# Side-Chain Substitutions at a Minibinder Interface with a PTS EIIA Type-4 Domain Protein

The target is a PTS EIIA type-4 domain-containing protein from Gemmatimonadota, and the binder is a 70-residue minibinder.

Target sequence: MTGGNDTMHDNGNESSAGTDPTISEEGAAAVRGVILTHGGLADGLVDAVARIAGDVEGALVPVSNTGCGPEALMERVTSAVGTGPALVFTDLPAGSCALAARVACRDPGLRRVLFGVNLPMLLDFVFHRNLPLDELVDRLVFHGRSAIQAYPPSSAIHGHHPPAR

Starting binder sequence: MREYLVSFRAADGNKVQALIGVDEDGEQKILVAIVWDENDDEIDHGSSNADIPEELLREMFRALEEKLAQ

Folding the sequences together gives this model.
């Protein structure tokens, strides 16, 4: 009766967790995120999230359309999405990634698509992916859009605000 | 809006996929369309009726009509 599967992180044991983060302690599946993009962008976004928020393996699955025809792309997206609740994040709202995402997300009670992914959206996702799917989507759209700002803001340039200088 | 995926091979050998929305008035709109060449490379895409050459748009809607007639 010896487990013997010790991990590099302390050795204590158990709470260490090789646990798949898509499976929560309460037995309900947390939402899985699939990042579907052109080129190396999906891998870069996963790397950035991991550097900022820590190991999120299992929460985010990167998929690139590079080298994929229509059947291969759909197969990779379907495999990445899995059988539980998922969000598919795409870089653009058009093109092969967007089409594959929409086809993979035909059951909106289980799966939704977010076009125009950014890093703030993904950071919010990994900390809130136990929320109900529709609530999570609304939250992510709000926070992703809120992070998109210009400096100085256009109202300060167009003259109704007399800047002190 | 109901969404339908159609796929067909154009006369030049390219594969075409289109996701077509049909609203409650029966109006058909291209939501996403992709053209793939014979090497499975994406060579064009569109996201509205206006993005699609007229002849290809007619092929897409013909493919939908055939799908709906089954």
């Amino acid at each position: 009766m010896t487990g013997g599967n010790d991990t590099m992180h302390d050795n204590g044991n158990e709470s260490s967790a090789g646990t798949d983060p898509t499976i929560s302690e309460e037995g309900a599946a947390a939402v899985r995120g699939v990042i579907l993009t052109h080129g190396g962008l999906a891998d870069g976004l996963v790397d950035a999230v991991a550097r900022i928020a820590g190991d999120v393996e299992g929460a985010l699955v990167p998929v690139s359309n590079t080298g994929c025809g229509p059947e291969a792309l759909m197969e990779r997206v379907t495999s990445a999405v899995g059988t539980g609740p998922a969000l598919v994040f795409t870089d653009l709202p058009a093109g092969s990634c967007a089409l594959a995402a929409r086809v993979a997300c035909r059951d909106p009670g289980l799966r939704r698509v977010l076009f125009g992914v950014n890093l703030p959206m993904l950071l919010d996702f990994v900390f809130h992916r136990n929320l109900p799917l529709d609530e999570l989507v609304d939250r992510l759209v709000f926070h992703g859009r809120s992070a998109i700002q210009a400096y100085p803001p256009s109202s300060a340039i167009h003259g109704h605000h007399p800047p002190a200088r | 809006m109901r969404e339908y995926l159609v796929s067909f091979r154009a006369a030049d050998g390219n594969k075409v996929q289109a996701l077509i929305g049909v609203d409650e008035d029966g109006e058909q709109k291209i939501l996403v369309a992709i053209v793939w060449d014979e090497n499975d490379d994406e060579i064009d895409h569109g996201s509205s009726n206006a993005d699609i050459p007229e002849e290809l748009l007619r092929e897409m809607f013909r493919a939908l009509e055939e799908k709906l007639a089954q």

All structures and binding effects described here are computed, and none has been confirmed by experiment.

## The strand 3 aromatic: position 36

The first mutant carries Trp36His, in strand 3 of the binder. It is predicted to be strongly deleterious relative to the starting design, which remains the reference. In the reference, Trp36 lies against Gly69, Pro70 and Ser96 of the target. The model gives His36 no reliable placement, so its contacts cannot be read. Histidine is smaller and more polar than tryptophan, and probably covers this surface less well.

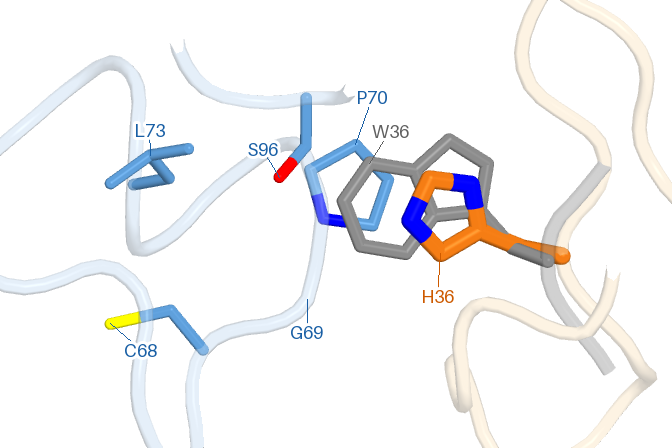
Close-up of Trp36His, with the old side chain in gray, the new one in orange and target residues Cys68, Gly69, Pro70, Leu73 and Ser96 in blue. These views use one predicted model apiece and draw its polar contacts as dashes; the text goes by what most predictions agree on, which may be fewer bonds.

The next mutant places a long, positively charged side chain at the same position: Trp36Arg. It is expected to be a much weaker binder than the reference, which again stands. The position of Arg36 is also uncertain in the model, leaving no dependable replacement for tryptophan's contacts with Gly69, Pro70 and Ser96. A likely reason is that a flexible, charged chain is a poor substitute for a broad aromatic ring against proline and glycine.

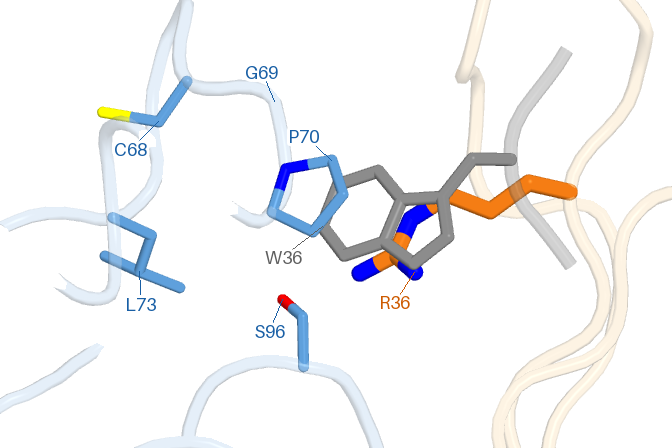
Close-up of Trp36Arg, showing target residues Cys68, Gly69, Pro70, Leu73 and Ser96.

## The centre of the sheet: positions 17 and 34

Attention moves to strand 2 with Gln17Arg. This substitution is predicted to be deleterious, though less severely than the two at position 36, and the reference is unchanged. Gln17 touches Pro70 and Leu99 of the target, whereas Arg17 keeps only Pro70. Nearby, binder Trp36 loses its contact with Ser96, and binder Glu42 loses its packing against Ser96 and its hydrogen bond to that residue's backbone. The added charge may be poorly suited to a site beside apolar Leu99.

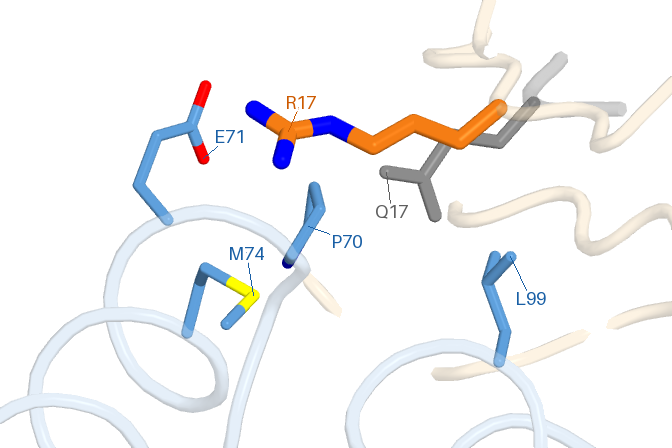
Close-up of Gln17Arg, showing target residues Pro70, Glu71, Met74 and Leu99.

In strand 3, Ile34Val removes a single methylene group from an apolar side chain. The mutant is predicted to be beneficial and becomes the new reference. Ile34 rests against Gly95, Ser96 and Leu99 of the target, and Val34 touches the same three residues. The listed contacts therefore do not explain the gain. The slightly smaller side chain may simply fit more comfortably, but that remains a guess.

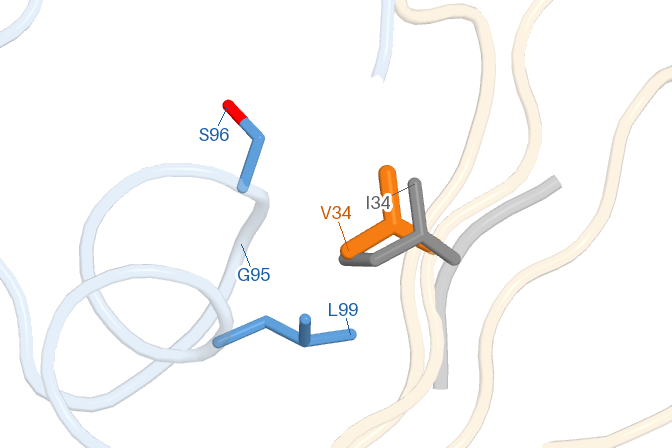
Close-up of Ile34Val, showing target residues Gly95, Ser96 and Leu99.

Position 17 is revisited in the Val34 background with Gln17Val, which exchanges a polar side chain for a compact apolar one. The mutant is expected to be a stronger binder than the reference and replaces it, so Val17 and Val34 are both carried forward. Val17 meets the same target residues as Gln17 did, Pro70 and Leu99. The contact list is unchanged, but its chemistry is not: an apolar side chain plausibly suits these two apolar neighbours better than an amide.

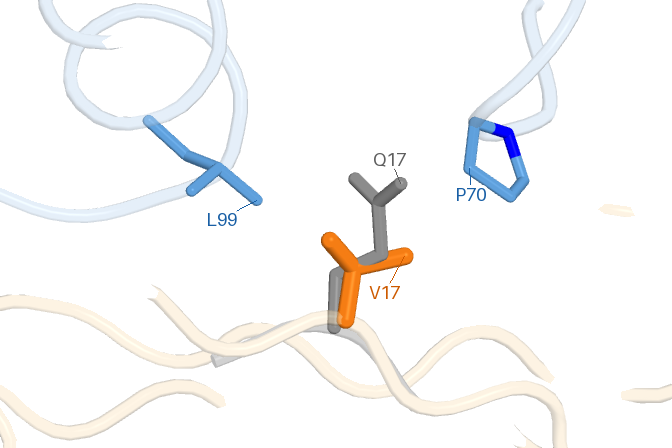
Close-up of Gln17Val, showing target residues Pro70 and Leu99.

## The loop facing Ser96: position 42

Glu42 lies in a loop of the binder, and the next mutant replaces it with a large aromatic residue, Glu42Tyr. The effect is predicted to be strongly deleterious; the reference holds. Glu42 packs against target Ser96 and forms two hydrogen bonds with it, one of them to its backbone. Tyr42 settles into no lasting contact with the target. In addition, binder Asp40 comes close to target Glu71, placing two negative charges near each other. Tyrosine's bulk and lack of a carboxylate may both count against it.

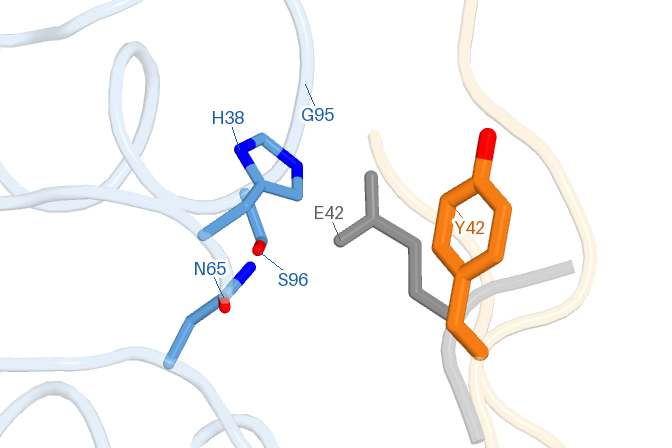
Close-up of Glu42Tyr, showing target residues His38, Asn65, Gly95 and Ser96.

Glu42Ser tests a small polar side chain instead. This mutant is expected to be a far weaker binder, and the reference is retained. Serine can form hydrogen bonds, yet Ser42 makes no stable contact with the target, and both of glutamate's bonds to Ser96 disappear. The shorter side chain probably cannot reach as far.

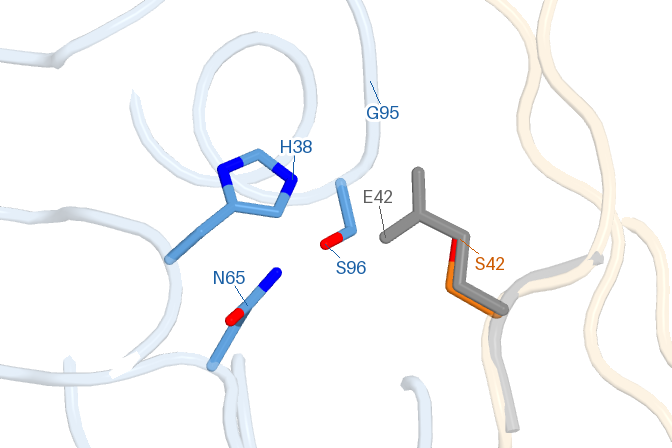
Close-up of Glu42Ser, showing target residues His38, Asn65, Gly95 and Ser96.

With Glu42Gly, the side chain is removed altogether. Again the prediction is strongly deleterious, with no change of reference. The model does not settle on a position for Gly42, so its surroundings cannot be described in detail. What is certain is that glycine has no side chain with which to replace glutamate's hydrogen bonds to target Ser96.

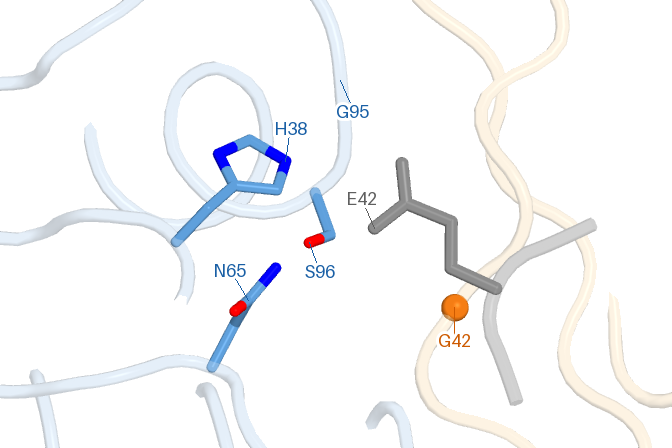
Close-up of Glu42Gly, showing target residues His38, Asn65, Gly95 and Ser96.

Glu42Leu offers an apolar side chain of moderate size. It too is predicted to be strongly deleterious, and the reference stays in place. Unlike the previous three residues, Leu42 does rest against target Ser96, but the two hydrogen bonds are gone. This suggests that contact with Ser96 is not enough here without a polar group to bond to it.

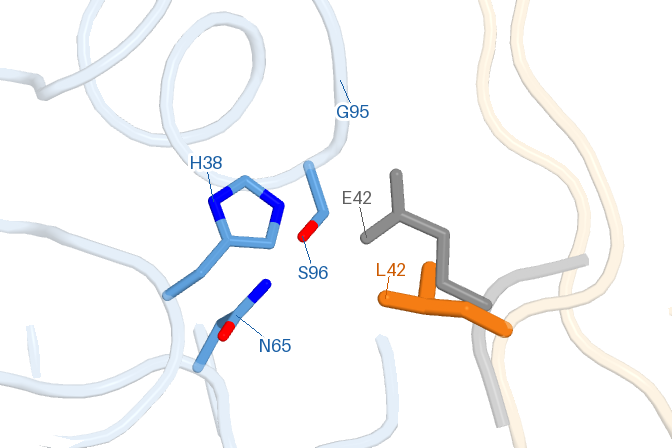
Close-up of Glu42Leu, showing target residues His38, Asn65, Gly95 and Ser96.

## Across strands 2 and 3: positions 36, 19 and 34

In the current reference, Trp36 also forms a hydrogen bond to the backbone of target Cys68, in addition to its contacts with Gly69, Pro70 and Ser96. Trp36Leu is the next substitution, and the mutant is expected to be a much weaker binder, so it is not adopted. Leu36 keeps only Pro70. Elsewhere, binder Glu3 loses its salt bridge with target Arg102, Lys15 loses contact with Pro70, and Leu5 exchanges Val103 for Met74. Leucine is smaller than tryptophan and cannot form the side-chain hydrogen bond.

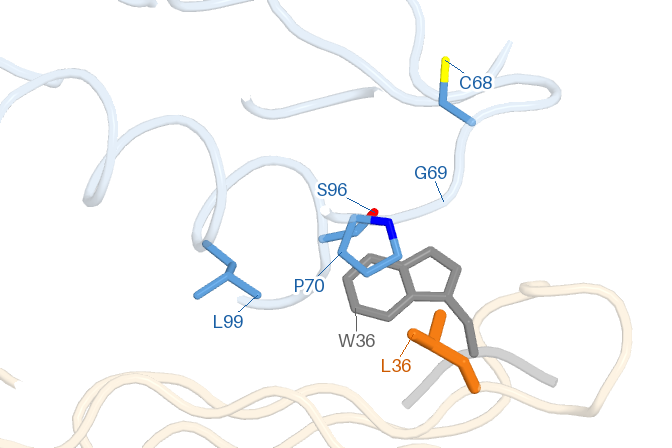
Close-up of Trp36Leu, showing target residues Cys68, Gly69, Pro70, Ser96 and Leu99.

Leu19Ala shortens an apolar side chain in strand 2. It is predicted to be deleterious, by a plain rather than a large margin, and the reference is kept. Leu19 lies along target Arg102; Ala19 loses that contact and makes only a marginal one with Leu99. The simplest reading is that alanine is too small to cover the same surface.

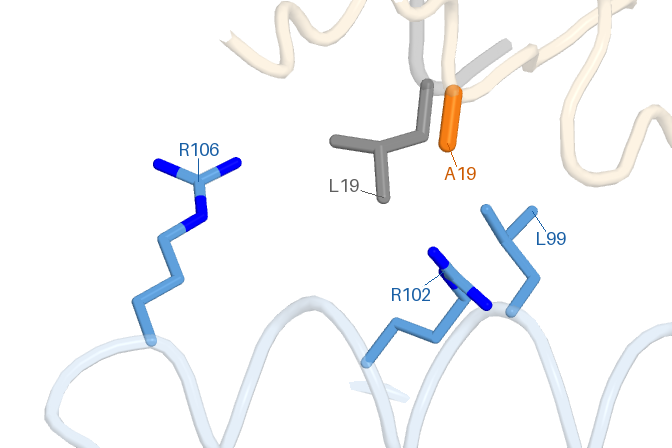
Close-up of Leu19Ala, showing target residues Leu99, Arg102 and Arg106.

At position 34, now valine, the mutant Val34Leu introduces a longer apolar side chain. The prediction is strongly deleterious, and Val34 remains in the reference. Val34 contacts Gly95, Ser96 and Leu99 of the target, while Leu34 has no dependable modelled position. Size alone is a poor explanation, since isoleucine is as large as leucine and was accommodated here. Valine and isoleucine both branch next to the backbone, a shape that commonly suits strands, and this may matter.

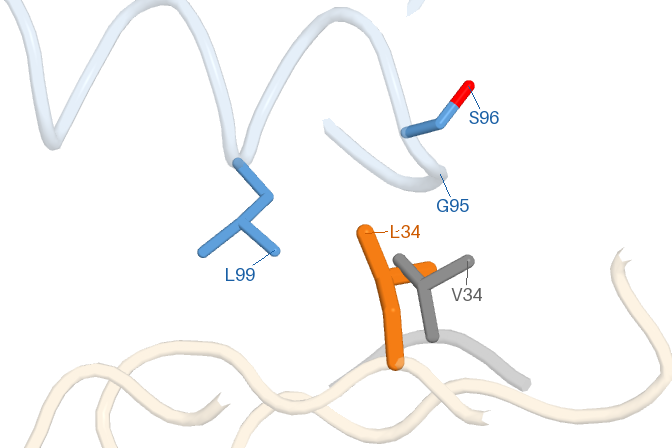
Close-up of Val34Leu, showing target residues Gly95, Ser96 and Leu99.

Trp36Phe retains an aromatic ring but makes it smaller. This mutant is nevertheless expected to be a far weaker binder, leaving the reference as it was. Phe36 still touches Pro70 and Ser96 of the target, but loses Gly69 and the hydrogen bond to the Cys68 backbone. The salt bridge between binder Glu3 and target Arg102 is also lost, as is Glu42's packing against Ser96. Phenylalanine has no side-chain group for hydrogen bonding, which may contribute.

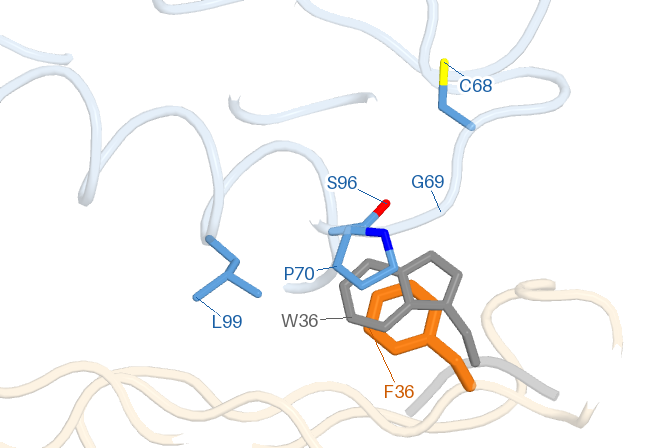
Close-up of Trp36Phe, showing target residues Cys68, Gly69, Pro70, Ser96 and Leu99.

## Strand 4, the loop and strand 3: positions 45, 42 and 36

His45Leu lies in strand 4 and replaces a polar aromatic ring with an apolar chain. It is predicted to be deleterious, and His45 is retained. His45 rests against target Gly95, whereas Leu45 finds no lasting partner. The salt bridge between binder Glu3 and target Arg102 also disappears. The flat histidine ring may suit the glycine surface better, though one substitution cannot settle the point.

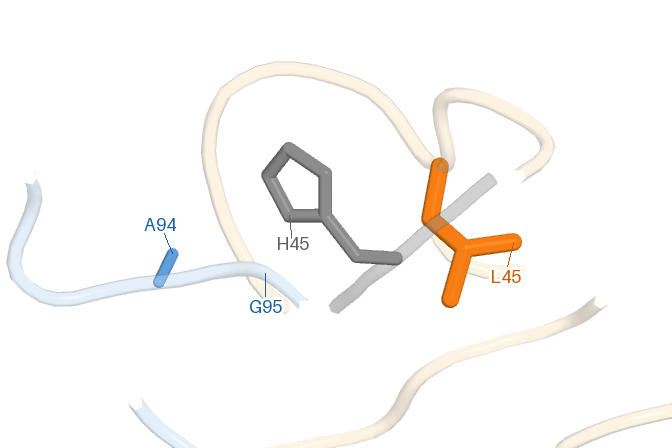
Close-up of His45Leu, showing target residues Ala94 and Gly95.

Glu42Asp keeps the negative charge in the loop but shortens the side chain by one methylene group. The mutant is expected to be a weaker binder, although the predicted loss is smaller than for the other substitutions at this position. The reference is unchanged. Asp42 preserves one hydrogen bond to target Ser96, but loses the bond to its backbone and the packing against it. Charge appears to help only partly when the reach is reduced.

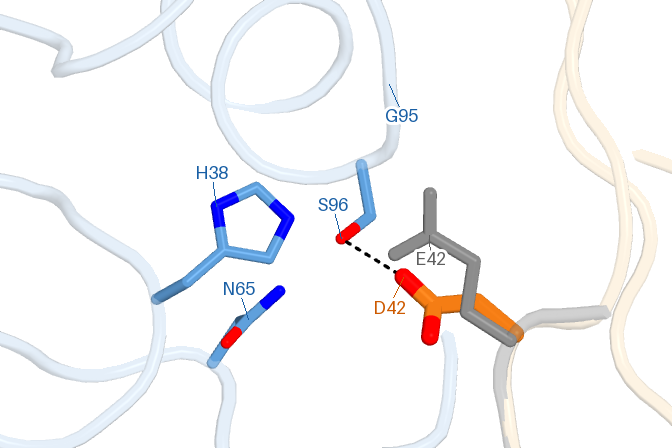
Close-up of Glu42Asp, showing target residues His38, Asn65, Gly95 and Ser96.

Finally, Trp36Tyr combines an aromatic ring with a hydroxyl group. It is predicted to be strongly deleterious, and Trp36 stays. Of tryptophan's target contacts, Tyr36 keeps only Pro70; Gly69, Ser96 and the hydrogen bond to the Cys68 backbone are lost. Binder Lys15 also leaves Pro70, and binder Asp40 again approaches target Glu71. An aromatic ring with a polar group is evidently no guarantee of tryptophan's contacts.

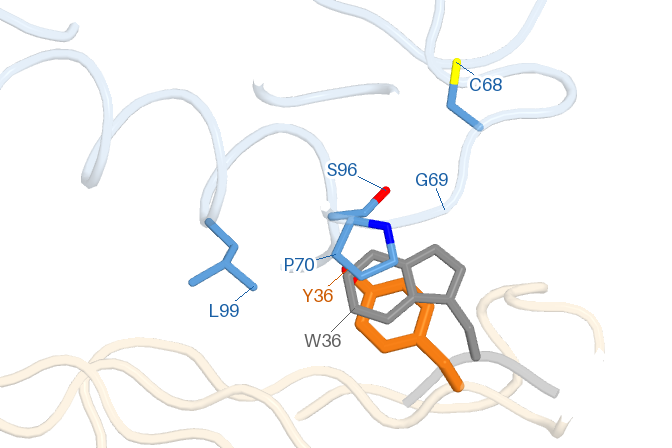
Close-up of Trp36Tyr, showing target residues Cys68, Gly69, Pro70, Ser96 and Leu99.

## The resulting interface

The best design overall is the reference carrying Ile34Val + Gln17Val. It is predicted to be a far stronger binder than the starting design, and its interface is modelled with confidence.

Final binder sequence: MREYLVSFRAADGNKVVALIGVDEDGEQKILVAVVWDENDDEIDHGSSNADIPEELLREMFRALEEKLAQ

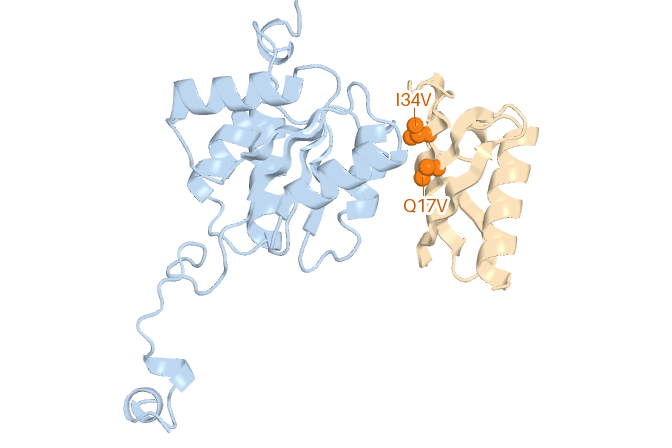
The whole final complex, with the target in pale blue, the binder in pale orange and the side chains that differ from the start, Val17 and Val34, as orange spheres.

## What this target favors in a binder

The predictions favor tryptophan at position 36, where it spans Gly69, Pro70 and Ser96 of the target and can bond to the Cys68 backbone. Histidine, arginine, leucine, phenylalanine and tyrosine are all predicted to be much worse, so neither aromaticity nor apolar character suffices alone.

Position 42 calls for glutamate, with both the charge and the length to engage Ser96. Aspartate is the least damaging alternative tested; tyrosine, serine, glycine and leucine are best avoided.

At position 17, beside Pro70 and Leu99, the predictions favor compact, apolar valine over glutamine, and glutamine over arginine. At position 34, facing Gly95, Ser96 and Leu99, they favor valine over isoleucine and warn against leucine. Leucine at position 19 is preferred to alanine for covering Arg102, and histidine at position 45 to leucine beside Gly95, each on the evidence of a single substitution.

The final model also pairs binder Glu3 with target Arg102, and Lys15 with Glu71. These opposite charges look worth keeping, but neither position was varied, so their individual importance remains open.